Client: My target is cathepsin L from Geodia barretti: MSGSVAVPTGDEKELQAAVASVGPVAVAVDGRNKAFRYYSSGVYDASRCSSSNIQHAMVVTGYGTFSGKDYWLVKNSWGSHWGMEGYILMSRNQYNQCGIATDASYPTL

My starting nanobody, numbered sequentially like the target, is: QVQLVESGGGLVQAGGSLKVSCAASGRTFSIYDMAWFRQAPGKEREFVSGINRGGSTYYADSVKGRFTISRDNTKNTVSLQMDSLKPEDTAVYYCAALELIGPTVFKPPLFEYWGQGTQVTVSS

Modelled complex:
């Protein structure tokens, strides 16, 4: 092992399994949309972000469902005043939206 | 998909005790993290106590040692025993449910299901 494990590219089921097993998983998303910058609450659902042009690093810490919408609980690095006390709920199981599962990895022992 | 109904609120003297209960109906109760929040007039809703699906309990600093949360998955209830009550505990108490896999997080915007609340009034 090289000290990290990559989740199969775009595979949100394997990302879910990794998060359930090890907790924090490093990811990168397409965070260029203004809706992302001004996110305040709710499940983020951006129909116009790229699943391959990813440039914004974050950490997936959990997942769940809110009002019938599957989400990833994702920690951002922009301080506690952004989003939901520094977190964003990003759409889950919506065709790898914003590339959430494109370049996901976690460390090994 | 789950309905939550609180009961047991009322008027009590400072130093007294009260037990509030939350009955859940609908989907399987055992998959939810459960929490009590409270809201006093003119204030934001605040976390009081929580109990995750595995039975681990959590308390806000202001209620530790005085409040005890428990759950009964066979009766689909969560209860909050409130001892040594103070006037500052006066609020509407809300039961809430969350289905989240990950770190235990008791923030109101994450909770999908809410009861209508039960009033607890502590007189001095």
């Amino acid at each position: 092992m090289s000290g990290s494990v990559a989740v199969p590219t775009g595979d949100e089921k394997e990302l879910q399994a990794a998060v359930a097993s090890v907790g924090p998983v490093a990811v990168a998303v397409d965070g260029r949309n203004k809706a992302f910058r001004y996110y305040s609450s709710g499940v983020y659902d951006a129909s116009r972000c790229s699943s391959s042009n990813i440039q914004h690093a974050m950490v997936v810490t959990g997942y769940g469902t809110f009002s019938g919408k599957d989400y990833w609980l994702v920690k951002n690095s922009w301080g506690s005043h952004w989003g939901m006390e520094g977190y964003i709920l990003m759409s889950r199981n919506q065709y790898n939206q914003c590339g959430i599962a494109t370049d996901a990895s976690y460390p090994t022992l | 998909q789950v309905q939550l109904v609180e009961s047991g609120g009322g008027l009590v003297q400072a130093g007294g005790s009260l037990k509030v209960s939350c009955a859940a109906s609908g989907r399987t109760f055992s998959i939810y993290d459960m929490a009590w929040f409270r809201q006093a007039p003119g204030k934001e809703r605040e976390f009081v106590s929580g109990i995750n699906r595995g039975g681990s309990t959590y308390y806000a600093d202001s209620v530790k040692g005085r409040f005890t949360i428990s759950r009964d998955n066979t009766k689909n209830t969560v209860s909050l025993q409130m001892d040594s009550l103070k006037p500052e505990d006066t609020a509407v108490y809300y039961c809430a449910a969350l289905e989240l896999i990950g770190p235990t997080v008791f923030k109101p915007p994450l909770f999908e299901y809410w009861g209508q609340g039960t009033q607890v009034t502590v007189s001095s």

Consultant: All structures and binding effects here are computed predictions, not measurements.

Client: How should P103V+E112I, in the nanobody's CDR3, compare with the start?

Consultant: Binding is likely impaired. Neither design settles into a reliable pose, so contacts cannot say why. The start remains the baseline.

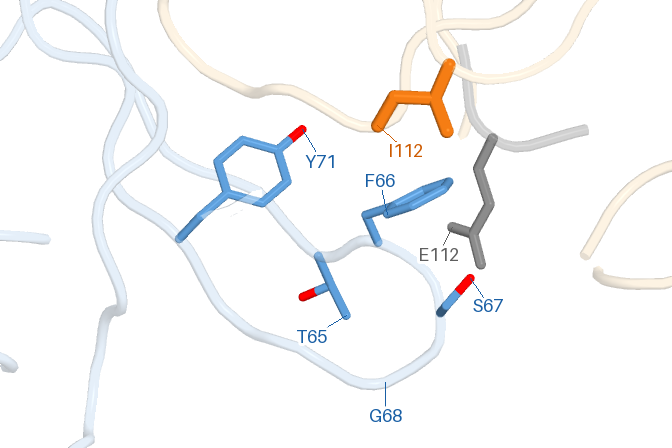
E112I near target T65, F66 and S67, with the old side chain gray, the new one orange and target residues blue. Only one of the repeated predictions is pictured each time, with dashes for its possible hydrogen bonds; a bond that most other predictions lack is treated as absent in the text.

Client: Does L100K make the binder stickier?

Consultant: No, it is predicted to be less sticky. Lysine puts a charge in place of a hydrophobic CDR3 side chain, but the pose is still too uncertain to explain the loss.

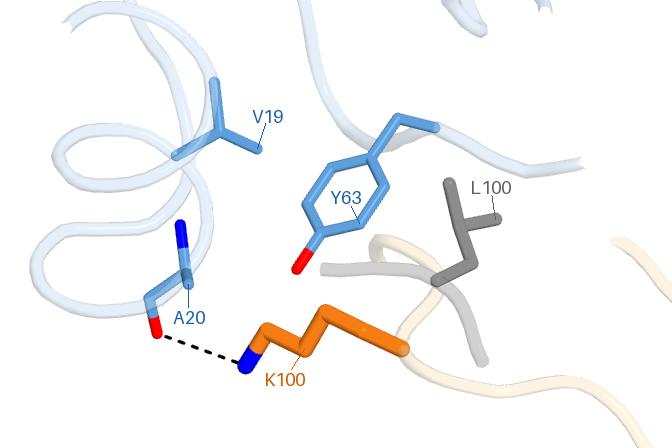
L100K near target V19, A20 and Y63, with the old binder laid onto the new pose.

Client: True or false: L110F strengthens binding.

Consultant: True, predicted binding improves greatly. A well-defined pose appears, with this CDR3 phenylalanine against target M84, E85 and Y87. Its flat ring probably anchors the loop on the methionine and tyrosine better than leucine can. This becomes the baseline.

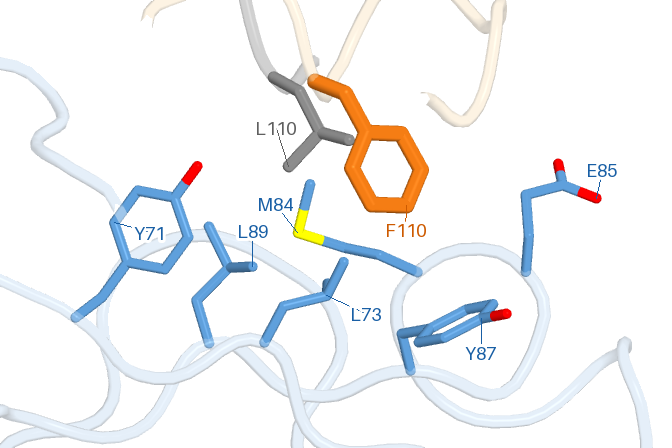
L110F among target M84, E85, Y87 and L89.

Client: What is your verdict on K107N+P109Y?

Consultant: Strongly unfavourable in the model, and the pose becomes uncertain. In the baseline, binder K107 rests against target E85, while binder P109 grazes target F66 and M84. Losing either the positive charge or proline's rigidity could be responsible.

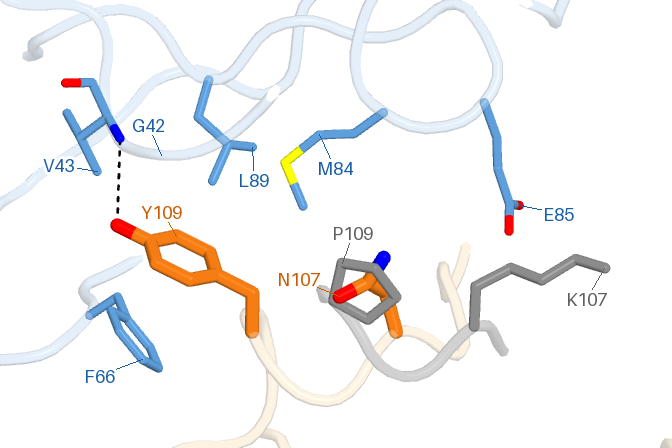
K107N+P109Y near target F66, M84 and E85.

Client: What do you expect from E99K+K107T?

Consultant: Likely weaker binding. Binder position 99 still just brushes target G64, T65 and Y71, and T107 still meets target E85. Binder P103 gains target L73, and binder F110 trades target E85 for L89. Removing lysine beside an acidic residue may cost something, but so may reversing the charge at 99.

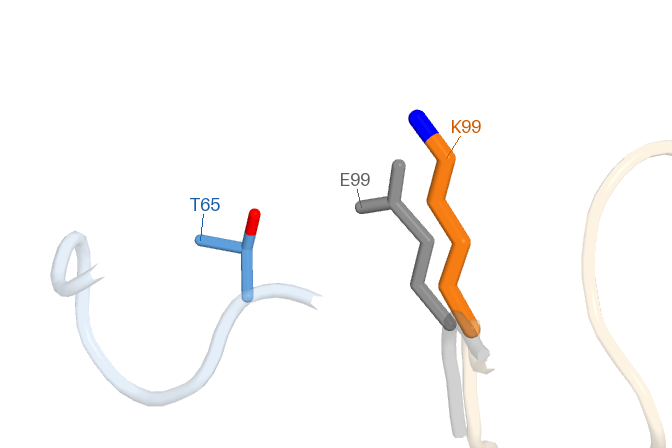
E99K beside target T65.

Client: Is the binder stickier with L100F+F110W?

Consultant: No, far less sticky by prediction, with no dependable pose. Baseline L100 lies against target G62, Y63, Y71 and L73, and F110 against target M84, E85 and Y87. Both replacements are bulkier, so either may overfill its site.

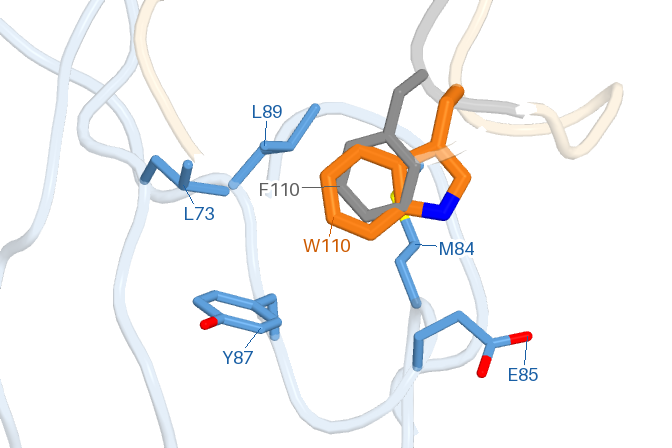
F110W near target M84, E85 and Y87.

Client: True or false: I101H+E112D improves binding.

Consultant: True, computed binding improves. Binder H101 keeps isoleucine's packing and backbone hydrogen bond with target Y63, and also reaches target A20. Binder D112, like the glutamate, touches target F66 and hydrogen-bonds to the S67 backbone, but adds a bond to the serine's side chain. Binder E99 gains a backbone-to-backbone bond with target T65. The shorter acid may draw the loop closer, though either mutation could deserve the credit. Both join the baseline.

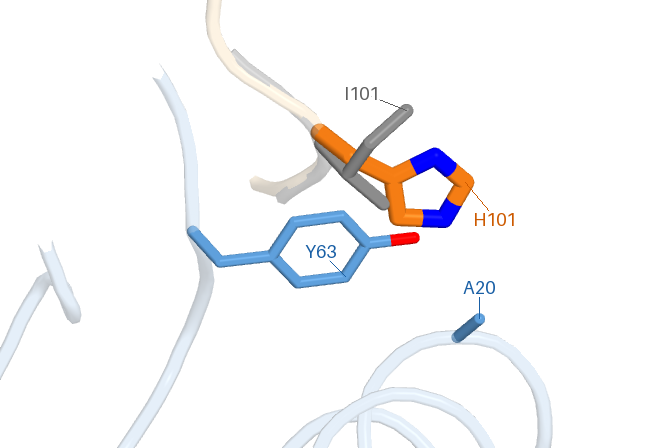
I101H beside target A20 and Y63.

Client: How do you judge D112Y?

Consultant: Very unfavourable; expected binding falls sharply. Tyrosine still touches target F66 but loses the hydrogen bonds to S67, suggesting that packing alone cannot replace them.

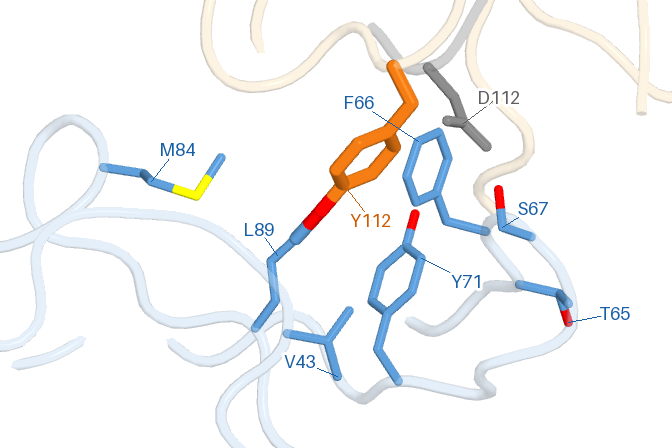
D112Y near target F66, S67 and Y71.

Client: How should L100D+D112N compare with the baseline?

Consultant: Likely much worse, and no clear pose remains. Aspartate brings a charge to the largely hydrophobic patch around target Y63, Y71 and L73, while asparagine removes the charge beside target S67. Either could unsettle the loop.

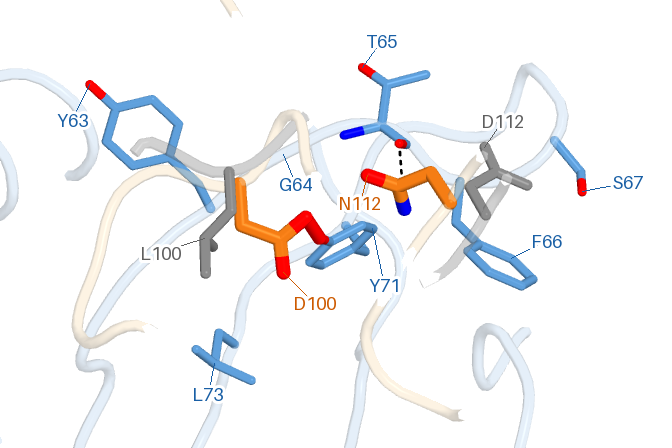
L100D+D112N near target Y63, S67, Y71 and L73.

Client: Does P109K+D112K give a stickier binder?

Consultant: No, the model makes it far less sticky and cannot place it reliably. Lysine's amine cannot accept hydrogen bonds from target S67 as aspartate can, and replacing the proline near target F66 and M84 may loosen the loop.

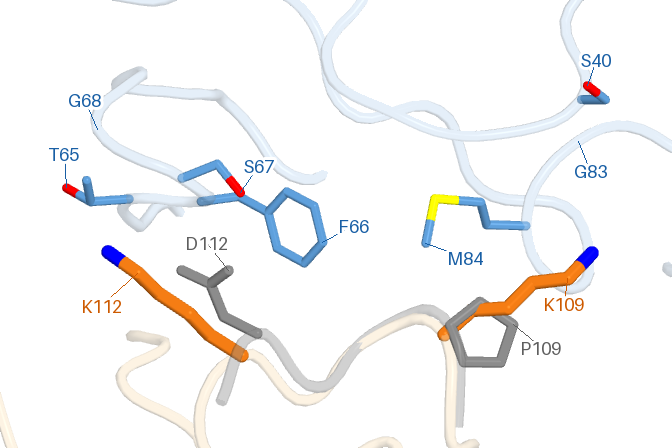
P109K+D112K near target F66, S67 and M84.

Client: True or false: D33N+V105I tightens binding.

Consultant: True, it is predicted to improve. Binder position 33, in CDR1, has no lasting target contact before or after. In CDR3, V105 packs against target Y87, whereas I105 only skims Y87 and L73, and binder P103 gains target L73. The loop may seat slightly differently, but the contacts do not clearly explain the gain. Both mutations enter the baseline.

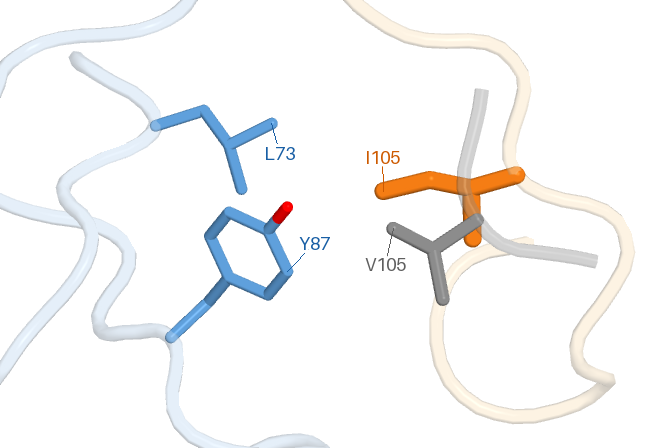
V105I beside target L73 and Y87.

Client: What is your verdict on D112N alone?

Consultant: Unfavourable; modelled binding goes down. Asparagine is about aspartate's size and keeps the contact with target F66, yet the hydrogen bonds to S67 vanish. That points to the charged carboxylate, a stronger acceptor, as the useful feature.

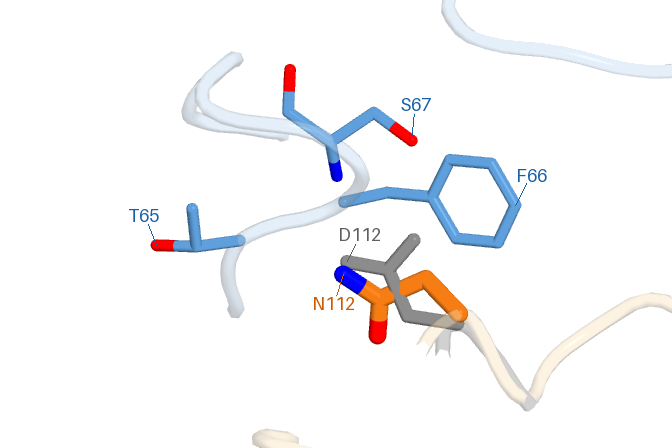
D112N beside target T65, F66 and S67.

Client: What is the outlook for L100I+D112F?

Consultant: Binding is likely much impaired. Of leucine's target partners, I100 keeps only L73. F112 spreads across target F66, Y71 and L89 but forms no bond to S67, and binder I105 settles against target Y87. The added hydrophobic contact apparently cannot repay the losses.

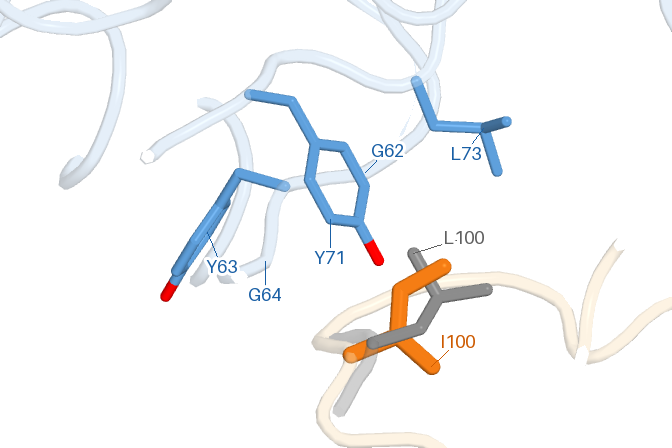
L100I near target G62, Y63, Y71 and L73.

Client: Does E99Y+D112I make it stickier?

Consultant: No, it is expected to be far less sticky. Baseline E99 lies against target T65, and its backbone hydrogen-bonds to T65 and Y71; tyrosine just rests on target G64. I112 touches target F66 without bonding to S67. Losing both polar attachments plausibly explains the drop.

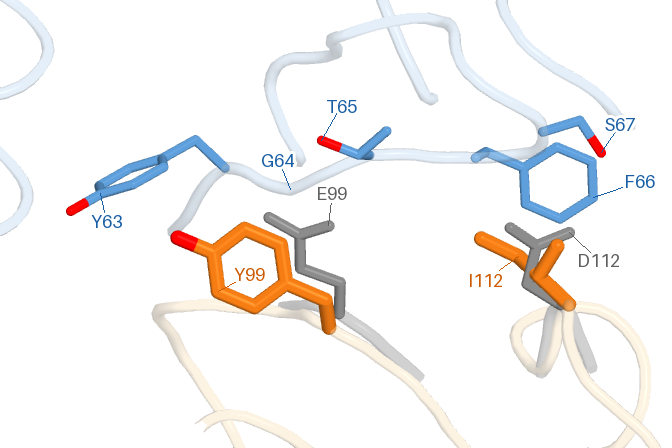
E99Y+D112I near target G64, T65, F66 and S67.

Client: True or false: L98I+D112Y strengthens binding.

Consultant: False; predicted binding weakens. Binder position 98 hardly reaches target Y71 with either residue. Here Y112 contacts target F66 and S67 and hydrogen-bonds to the serine's side chain, but not its backbone. That bond may explain the milder loss than with D112Y alone, although the baseline also differs.

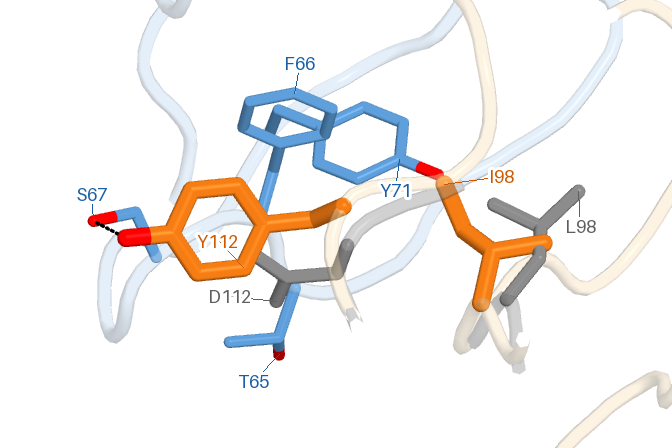
L98I+D112Y near target F66, S67 and Y71.

Client: How do you rate E99N+G102D?

Consultant: Strongly unfavourable by prediction. Binder N99 keeps the backbone bonds to target T65 and Y71, and trades packing on T65 for another hydrogen bond. Binder D102 brushes target T61 and G62, as glycine does, and now L73. These contacts do not explain so large a drop; losing glycine's flexibility or placing a charge near leucine might.

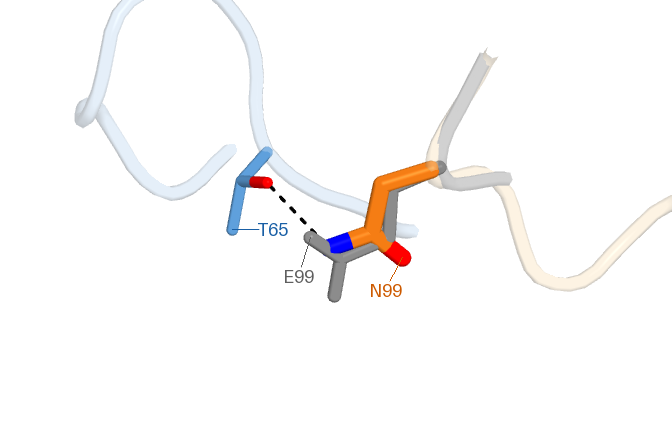
E99N beside target T65.

Client: How should L100I+D112E fare?

Consultant: Likely far below the baseline. Binder I100 only grazes target Y63, G64, Y71 and L73. Binder E112 keeps target F66 and the S67 backbone bond but loses the side-chain one, and binder E99 loses its backbone bond with target T65. Isoleucine's earlier branch and glutamate's extra length may each hold the loop away.

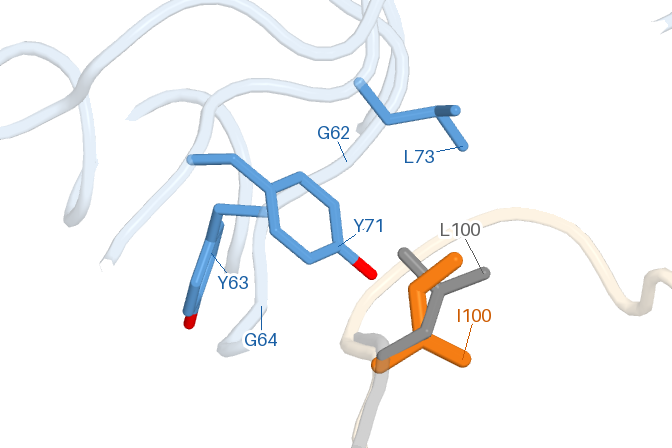
L100I near target Y63, G64, Y71 and L73.

Client: Is E99K+F111L stickier?

Consultant: No, less sticky in the model. Binder K99 keeps the backbone bond with target T65 but loses the packing there and the bond to target Y71. Binder position 111 scarcely meets target F66 either way. The visible losses are at 99, though F111L could affect the loop's shape.

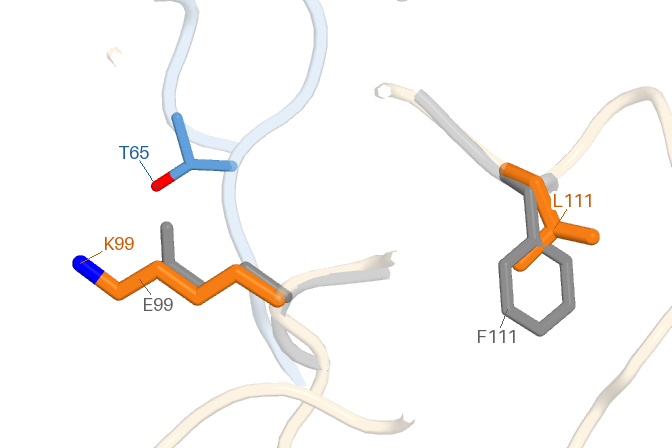
E99K+F111L, with target T65 drawn.

Client: Which candidate is best overall?

Consultant: The one carrying D33N+I101H+V105I+L110F+E112D. It has a confidently modelled interface and is predicted to bind far better than the start: QVQLVESGGGLVQAGGSLKVSCAASGRTFSIYNMAWFRQAPGKEREFVSGINRGGSTYYADSVKGRFTISRDNTKNTVSLQMDSLKPEDTAVYYCAALELHGPTIFKPPFFDYWGQGTQVTVSS

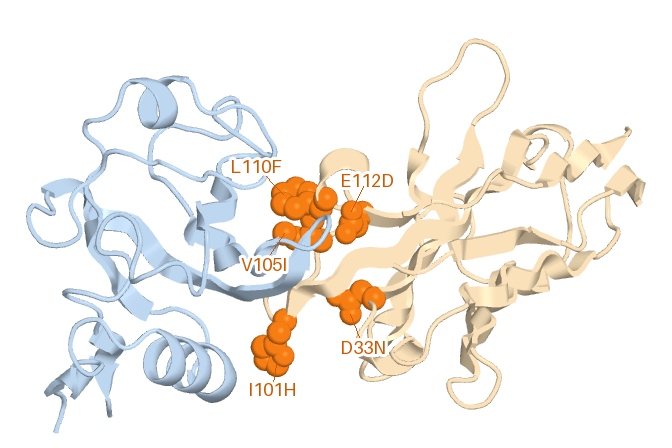
The final complex, with the target pale blue, the binder pale orange and side chains that differ from the start as orange spheres.

Client: What does this target want from a binder?

Consultant: The predictions favour a CDR3 that pairs its backbone with the target strand at Y63 and T65, through binder H101 and E99, and covers the neighbouring hydrophobic surface. The clearest side-chain preferences, supported by single mutations, are phenylalanine at binder 110, against target M84, E85 and Y87, and a short acid, aspartate, at binder 112, hydrogen-bonded to target S67.

They also favour leucine at binder 100, against target G62, Y63, Y71 and L73. With evidence only from combined mutations, they favour keeping the binder's glutamate at 99, histidine at 101 by target A20, proline at 103 on target T61 and L73, and lysine at 107 by target E85.

Avoid neutral, bulky or positive replacements for binder D112, and a charge or a different shape at 100. Treat tryptophan at 110 and replacement of binder G102 or P109 cautiously, since each appears only in a pair predicted to bind much worse.